The target is the Activator of Hsp90 ATPase homologue 1/2-like C-terminal domain-containing protein from Kribbella.

Target sequence: MQKMTVVVPLRPERATTVFTQALQLEGAVGTRLYDAAGAWRGTVSDWDPARSLSFTWHPDRDPQRADHVTVAFEPVADGTYLHLTTTGDGTYWQELLAELSSRG

Starting nanobody, numbered sequentially along the chain: QVQLQESGGGLVQAGGSLRLSCAASGRTFSIVVMAWFRQTPGKEREFVAAIVLRDGETLYADSVKGRLTISRGNAKNTVSLQMNVLKPDDTAVYYCAASKIWGSDKVDYWGQGTQVTVSS

The two are predicted to dock like this:
Amino acid sequence: MQKMTVVVPLRPERATTVFTQALQLEGAVGTRLYDAAGAWRGTVSDWDPARSLSFTWHPDRDPQRADHVTVAFEPVADGTYLHLTTTGDGTYWQELLAELSSRG
Amino acid sequence: QVQLQESGGGLVQAGGSLRLSCAASGRTFSIVVMAWFRQTPGKEREFVAAIVLRDGETLYADSVKGRLTISRGNAKNTVSLQMNVLKPDDTAVYYCAASKIWGSDKVDYWGQGTQVTVSS
Repeated sequence: MQKMTVVVPLRPERATTVFTQALQLEGAVGTRLYDAAGAWRGTVSDWDPARSLSFTWHPDRDPQRADHVTVAFEPVADGTYLHLTTTGDGTYWQELLAELSSRG
Repeated sequence: QVQLQESGGGLVQAGGSLRLSCAASGRTFSIVVMAWFRQTPGKEREFVAAIVLRDGETLYADSVKGRLTISRGNAKNTVSLQMNVLKPDDTAVYYCAASKIWGSDKVDYWGQGTQVTVSS
């Protein structure tokens, strides 16, 4: 289990949108995540709008061996903290979150 | 741009104490963790301690547990390192560090360092 946290200068609704757009994700529980070539890489498993999002993550892997990822969106006075946990390797998520935090 | 300024280094006798401070200024909004590293000549920088600025959670290298304490300072984006029962092996340049991400070894900003010398 790897955990990571960044802060963005956006209210929770906008922070959620920026995060989900980076994953090309729209929709509800059961929505599949695809890469640009159309390969299935995950599925939304839980979604509480502007509060948390959970999904499976299996790029280039058997879906039965997926990582489980959860992002919590914590509002603060000047922005939103994104708290991400993954059961797998965190390198992709560290890079994604670092990119989002630099958009201040 | 973020600037880190260390202070409090100097010469101290073995068994003595020092308190280092670091203040971050500039575009500090995205900083979530501050930390201390140290370096002796010819070696890579060694992690000493880190603190999450929002909630005060700390992490220490095993070599310093019980003797060195990181804490948040009175001013926003300020941290200190209380160094007790100092040993000659603690002699090093101590660097303040800051990162935009907690949960990674990545350091986004470094200070210029402050010398700590522990004499026998």

All structures and mutation effects here are computed predictions, not measurements.

Problem. Suppose p.Phe29Met is introduced into the binder. What happens to its binding?

Solution. It is predicted to weaken greatly. Phe29, in CDR1, rests against target Val7, Val8, Pro9 and Asp78, where a strand meets neighbouring loops. With methionine, the binder has no reliable placement, suggesting that a flexible chain cannot replace the broad, rigid ring. The starting design remains the parent sequence.

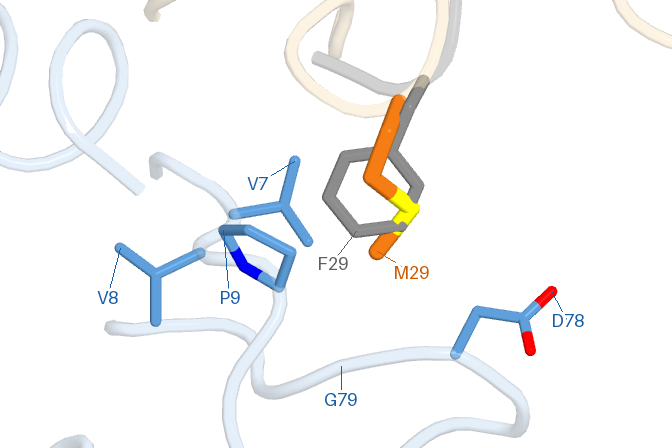
p.Phe29Met near target Val7, Val8, Pro9 and Asp78, with the old side chain gray, the new one orange and target residues blue. Throughout, dashed lines are the polar contacts of just the one model drawn; only those that persist from model to model count as bonds in the text.

Problem. Does p.Phe29Leu favour or disfavour binding to the target?

Solution. It strongly disfavours predicted binding. Leucine is also hydrophobic, yet the binding arrangement is again uncertain. The patch around target Pro9 seems to need the size or flat face of phenylalanine, which stays.

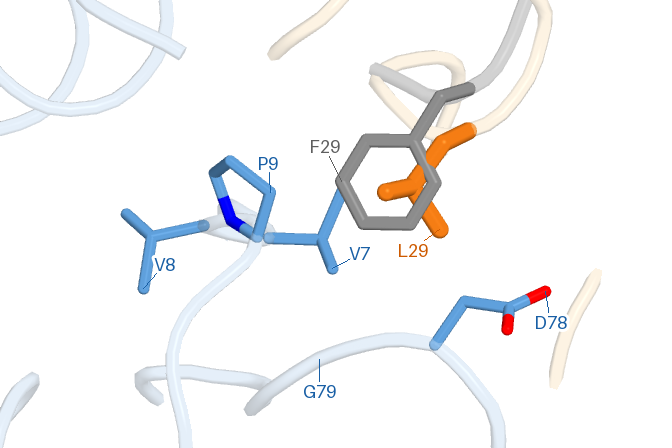
p.Phe29Leu beside target Val7, Val8, Pro9 and Asp78.

Problem. Is p.Ile101Met a gain-of-affinity substitution?

Solution. Yes, predicted affinity improves. Binder Ile101, in CDR3, contacts target Met4 and Val6 on the strand and Gln94 on the helix. Methionine keeps these and reaches helix residues Leu97 and Ala98, so its longer, unbranched chain probably fills the space between strand and helix better. This candidate becomes the parent sequence.

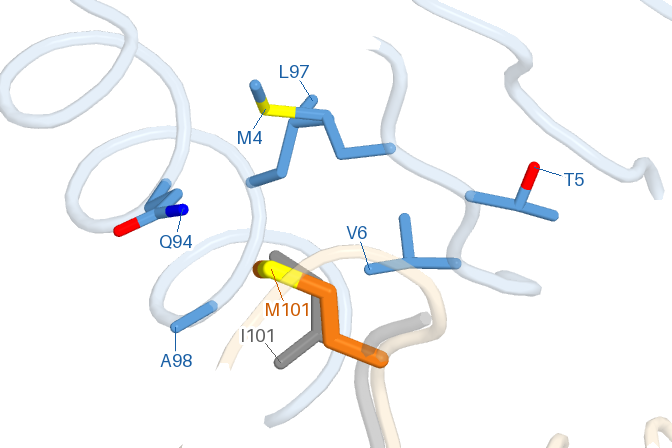
p.Ile101Met among target Met4, Val6, Gln94, Leu97 and Ala98.

Problem. Is binding lost with p.Ser30Arg?

Solution. Yes, predicted binding declines. Ser30, in CDR1, only grazes target Val7 and Ser101. Arginine lies against target Val7 and Pro9 and hydrogen-bonds to the backbone of target Ser101 and Arg103. These added contacts do not explain the decline. The parent sequence is unchanged.

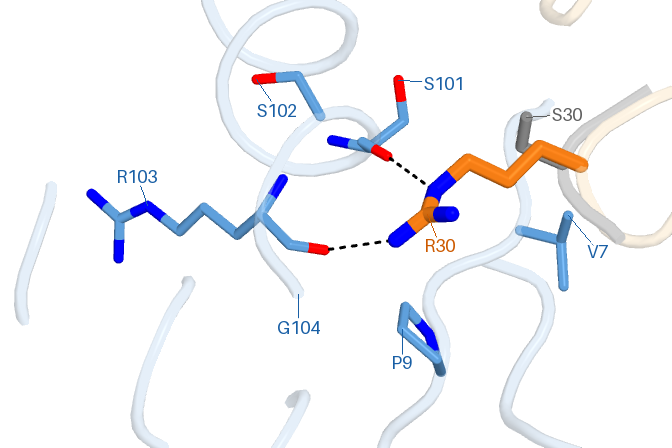
p.Ser30Arg with target Val7, Pro9, Ser101 and Arg103.

Problem. What is the verdict on p.Ser30Arg + p.Arg54Phe + p.Lys100Phe: tighter, looser or the same binding?

Solution. Tighter, by prediction. Arg30 now hydrogen-bonds to the backbone of target Ser101 and leans on target Ser102. In CDR2, Arg54 gives up a salt bridge to target Glu74 and contact with Val76, while its replacement keeps contact with Tyr81, a plausible aromatic partner. In CDR3, Phe100 brushes target Thr5 and Val6 as lysine did, but no longer Ser101 and Ser102.

Since Arg30 alone was unfavourable, the accompanying mutations appear to matter, though their shares cannot be separated. All three enter the parent sequence.

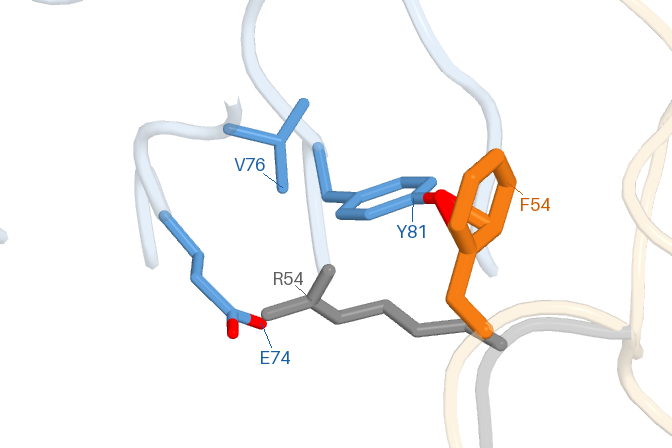
p.Arg54Phe beside target Glu74, Val76 and Tyr81.

Problem. Suppose the binder acquires p.Gly103Asp. How does its binding respond?

Solution. It is expected to weaken sharply. Binder Gly103, in CDR3, hydrogen-bonds through its backbone to target Gln94. Aspartate keeps that bond and touches target Lys3, but binder Met101 loses contact with target Met4. A side chain here may crowd the loop or restrict a backbone shape that glycine allows. Glycine stays.

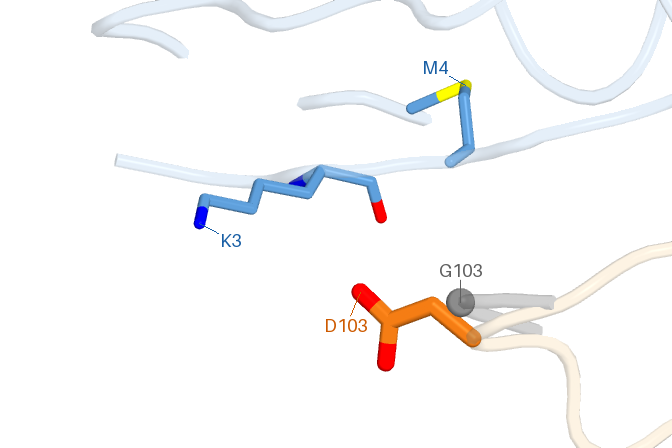
p.Gly103Asp near target Lys3 and Met4.

Problem. Does p.Met101Ile favour or disfavour binding?

Solution. It disfavours binding in the model. The reversion keeps contact with target Met4, Val6 and Gln94 but loses Leu97 and Ala98, and new contact between binder Ser104 and target Gln94 does not compensate. Methionine's reach thus appears useful in this background too, and it is retained.

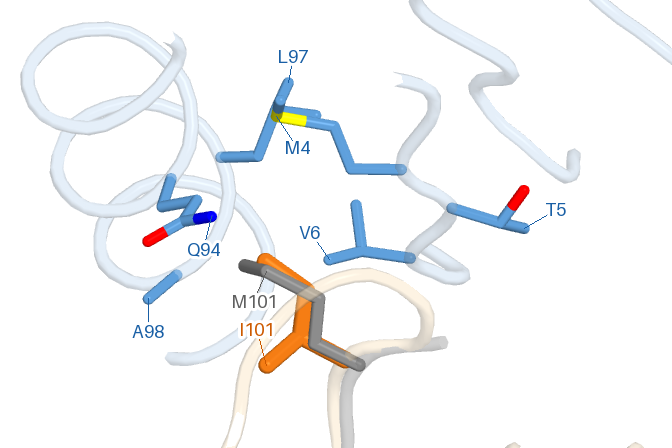
p.Met101Ile among target Met4, Val6, Gln94, Leu97 and Ala98.

Problem. Does p.Arg30Leu bring a gain of affinity?

Solution. No, it greatly reduces predicted affinity. Leucine's side chain cannot donate arginine's hydrogen bond to the backbone of target Ser101, and no dependable complex emerges. Although unhelpful when first introduced alone, arginine now seems important for engaging the end of the helix. It remains in the parent sequence.

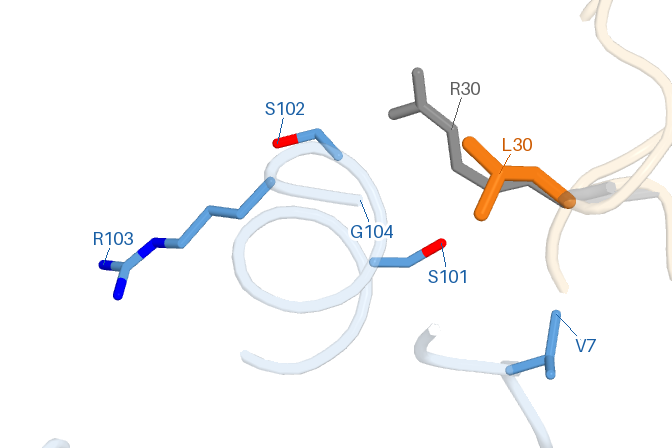
p.Arg30Leu laid onto the earlier design's pose, near target Val7, Ser101 and Ser102.

Problem. Is binding lost with p.Ile31Val + p.Val52Ala + p.Ser99Met?

Solution. No, a gain is predicted. These positions, in CDR1, CDR2 and CDR3 respectively, make no sustained target contact before or after. Elsewhere, binder Val32 trades target Val6 for Tyr81, and binder Glu57 gains a salt bridge to target Lys3. The mutations may act indirectly by adjusting the loops, but none can be credited individually. This candidate is the new parent sequence.

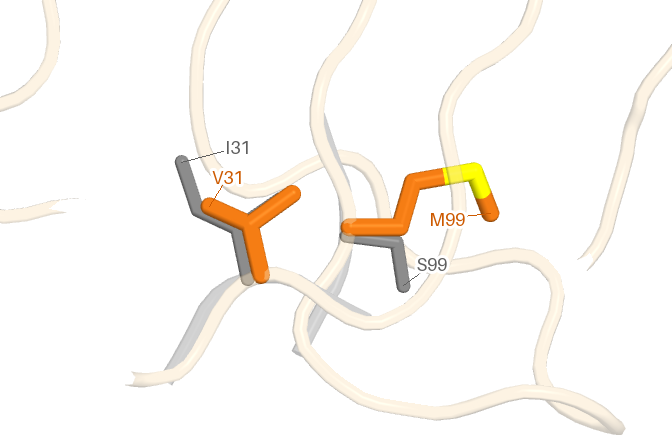
p.Ile31Val and p.Ser99Met, with no target residue close enough to be drawn.

Problem. Does p.Arg30Lys + p.Phe54Val + p.Gly103Phe give tighter, looser or the same binding?

Solution. Much looser, the prediction says. In the parent sequence, Arg30 hydrogen-bonds to target Ser101, including its backbone, Phe54 lies against target Thr5, Tyr81 and His83, and Gly103 bonds to target Gln94. The candidate cannot be placed with confidence. Lysine keeps the charge but lacks arginine's bonding geometry, valine covers less surface, and phenylalanine adds bulk at 103. Any could contribute, and none is kept.

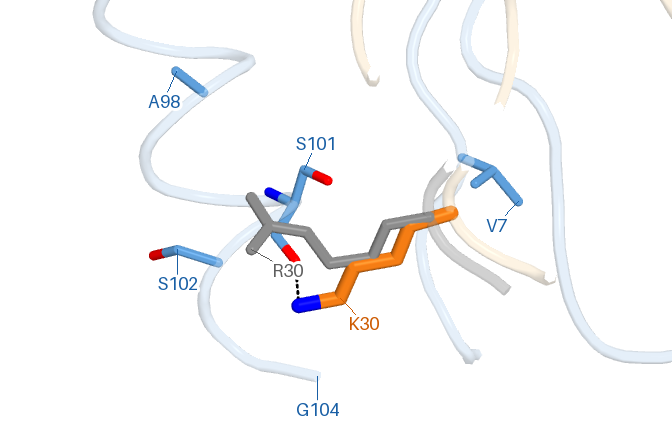
p.Arg30Lys near target Val7, Ala98, Ser101 and Ser102.

Problem. Suppose p.Trp102Asn is made in the binder. What becomes of its binding?

Solution. It is predicted to weaken. Binder residue 102, in CDR3, keeps its backbone-to-backbone hydrogen bond with target Thr5, but the salt bridge from binder Glu57 to target Lys3 disappears. Tryptophan's bulk may help organize the surrounding loops, even though its own bond uses the main chain. Trp102 stays.

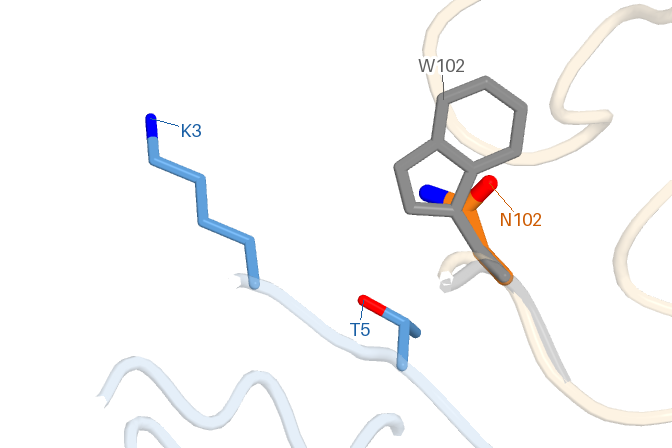
p.Trp102Asn beside target Lys3 and Thr5.

Problem. Is binding favoured or disfavoured by p.Phe29Leu + p.Gly103Tyr + p.Ser104Leu?

Solution. It is strongly disfavoured in the model. Leu29 holds target Pro9 and Asp78 but loses Val7 and Val8. Tyr103 exchanges the bond to target Gln94 for a hydrogen bond to Lys3 and packing against Lys3 and Met4. Leu104 contacts target Gln94 more fully than serine did, and binder Val32 regains target Val6.

These additions apparently cannot offset the losses. The result agrees with earlier mutations at 29 and 103 and leaves Leu104's own effect unknown. The parent sequence stands.

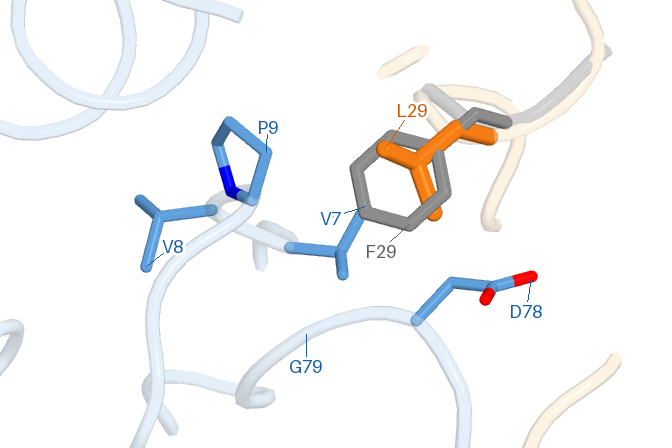
p.Phe29Leu with target Val7, Val8, Pro9 and Asp78.

Problem. Is p.Arg30Val + p.Glu57Tyr + p.Phe100Thr a gain-of-affinity combination?

Solution. No, computed affinity falls steeply. Val30 merely grazes target Val7, losing arginine's hold on target Ser101 and Ser102. Tyr57, in CDR2, forfeits the salt bridge to target Lys3 and finds no lasting partner. Thr100 skims target Thr5 and Val6 as phenylalanine did. The lost polar interactions are a plausible cause, though not an isolated one, and the candidate is set aside.

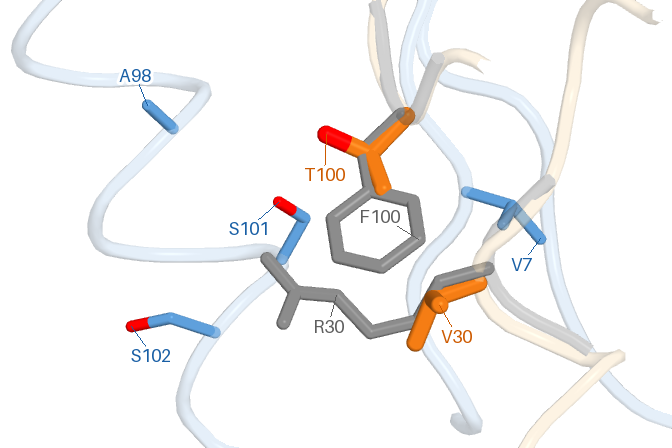
p.Arg30Val and p.Phe100Thr near target Val7, Ala98, Ser101 and Ser102.

Problem. Is binding lost with p.Phe100Trp?

Solution. Yes, modelled binding declines. Tryptophan keeps the faint contact with target Thr5 and Val6 and also brushes target Ser101 and Ser102. The contacts give no clear explanation, although the larger ring might intrude where binder Arg30 meets the helix. Phe100 is retained.

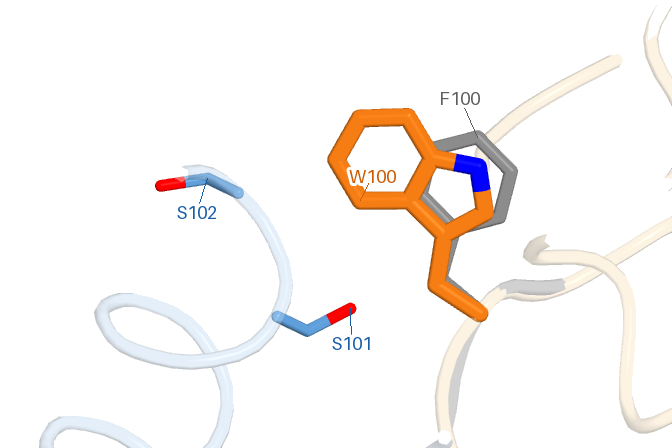
p.Phe100Trp beside target Ser101 and Ser102.

Problem. What is the verdict on p.Phe29Leu + p.Phe54Trp + p.Gly103Asp: tighter, looser or the same?

Solution. Far looser, as computed. Leu29 loses target Val8, while Trp54 keeps phenylalanine's partners, target Thr5, Tyr81 and His83. Asp103 touches target Met4 and adds hydrogen bonding to Gln94, but binder Trp102 loses its backbone bond to target Thr5. Leu29 and Asp103 were each damaging alone, so Trp54 cannot be judged here. The parent sequence is unchanged.

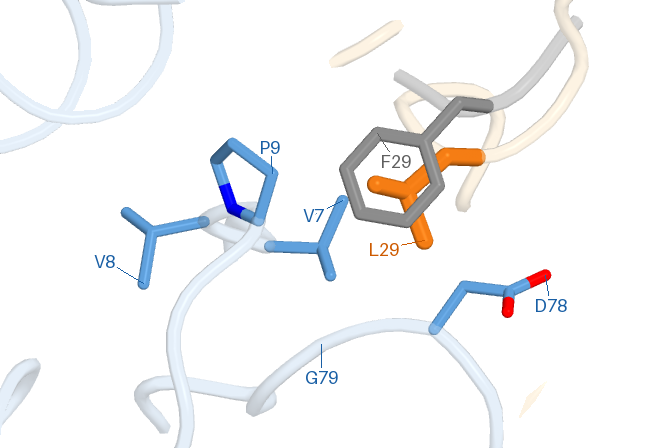
p.Phe29Leu against target Val7, Val8, Pro9 and Asp78.

Problem. Suppose p.Arg30Asn + p.Trp102Tyr + p.Gly103Asn is introduced. What happens to binding?

Solution. It is expected to weaken greatly. Asn30 only skims target Val7 and Ser101, probably too short to reproduce arginine's hydrogen bonds. Tyr102 keeps the backbone bond to target Thr5 and also packs against it. Asn103 leaves target Gln94 to contact Lys3 and bond to its backbone. Binder Val32 regains target Val6, but Glu57 loses its salt bridge to target Lys3. The causes cannot be separated, and none of these mutations is kept.

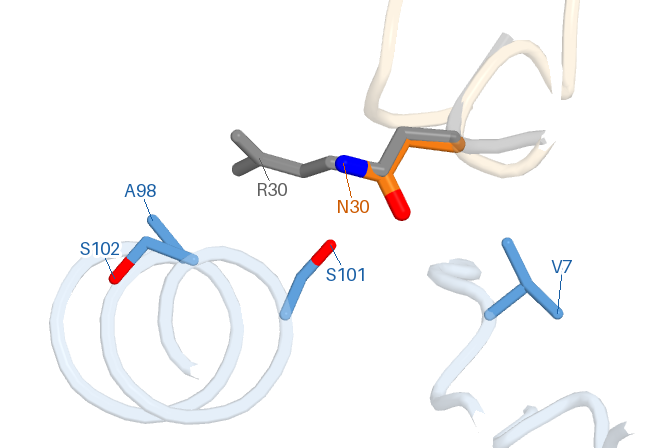
p.Arg30Asn near target Val7, Ala98, Ser101 and Ser102.

The best design is the remaining parent sequence, p.Ser30Arg + p.Ile31Val + p.Val52Ala + p.Arg54Phe + p.Ser99Met + p.Lys100Phe + p.Ile101Met. It has a confidently modelled interface and is predicted to bind far better than the starting nanobody.

Final sequence: QVQLQESGGGLVQAGGSLRLSCAASGRTFRVVVMAWFRQTPGKEREFVAAIALFDGETLYADSVKGRLTISRGNAKNTVSLQMNVLKPDDTAVYYCAAMFMWGSDKVDYWGQGTQVTVSS

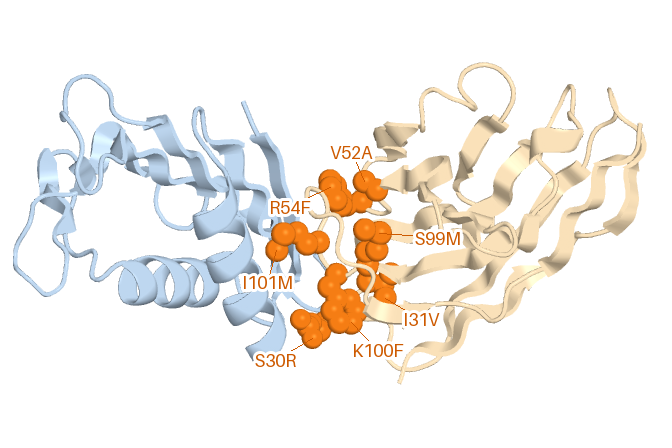
The final complex, with the target pale blue, the binder pale orange and side chains that differ from the start as orange spheres.

For this target, the predictions favour a binder that grips the N-terminal strand and the nearby helix together. The clearest preferences are an aromatic Phe29 against target Val7, Val8, Pro9 and Asp78, a long hydrophobic Met101 reaching target Leu97 and Ala98, and a minimal Gly103 whose backbone bonds to target Gln94. Bulky Trp102 is preferred to asparagine where the binder's backbone pairs with target Thr5.

Arg30 supplies a long hydrogen-bond donor for target Ser101, though it is favoured only in the background that includes Phe54 and Phe100. Aromatic Phe54 and hydrophobic Val32 against target Tyr81, and acidic Glu57 opposite target Lys3, complete the interface, but their individual contributions are untested.

The predictions argue against aliphatic replacements at binder position 29, shortening 30 once arginine is established, enlarging 100 to tryptophan, returning 101 to isoleucine, or adding a side chain at 103. New contacts alone are a poor guide, particularly when they displace these existing interactions.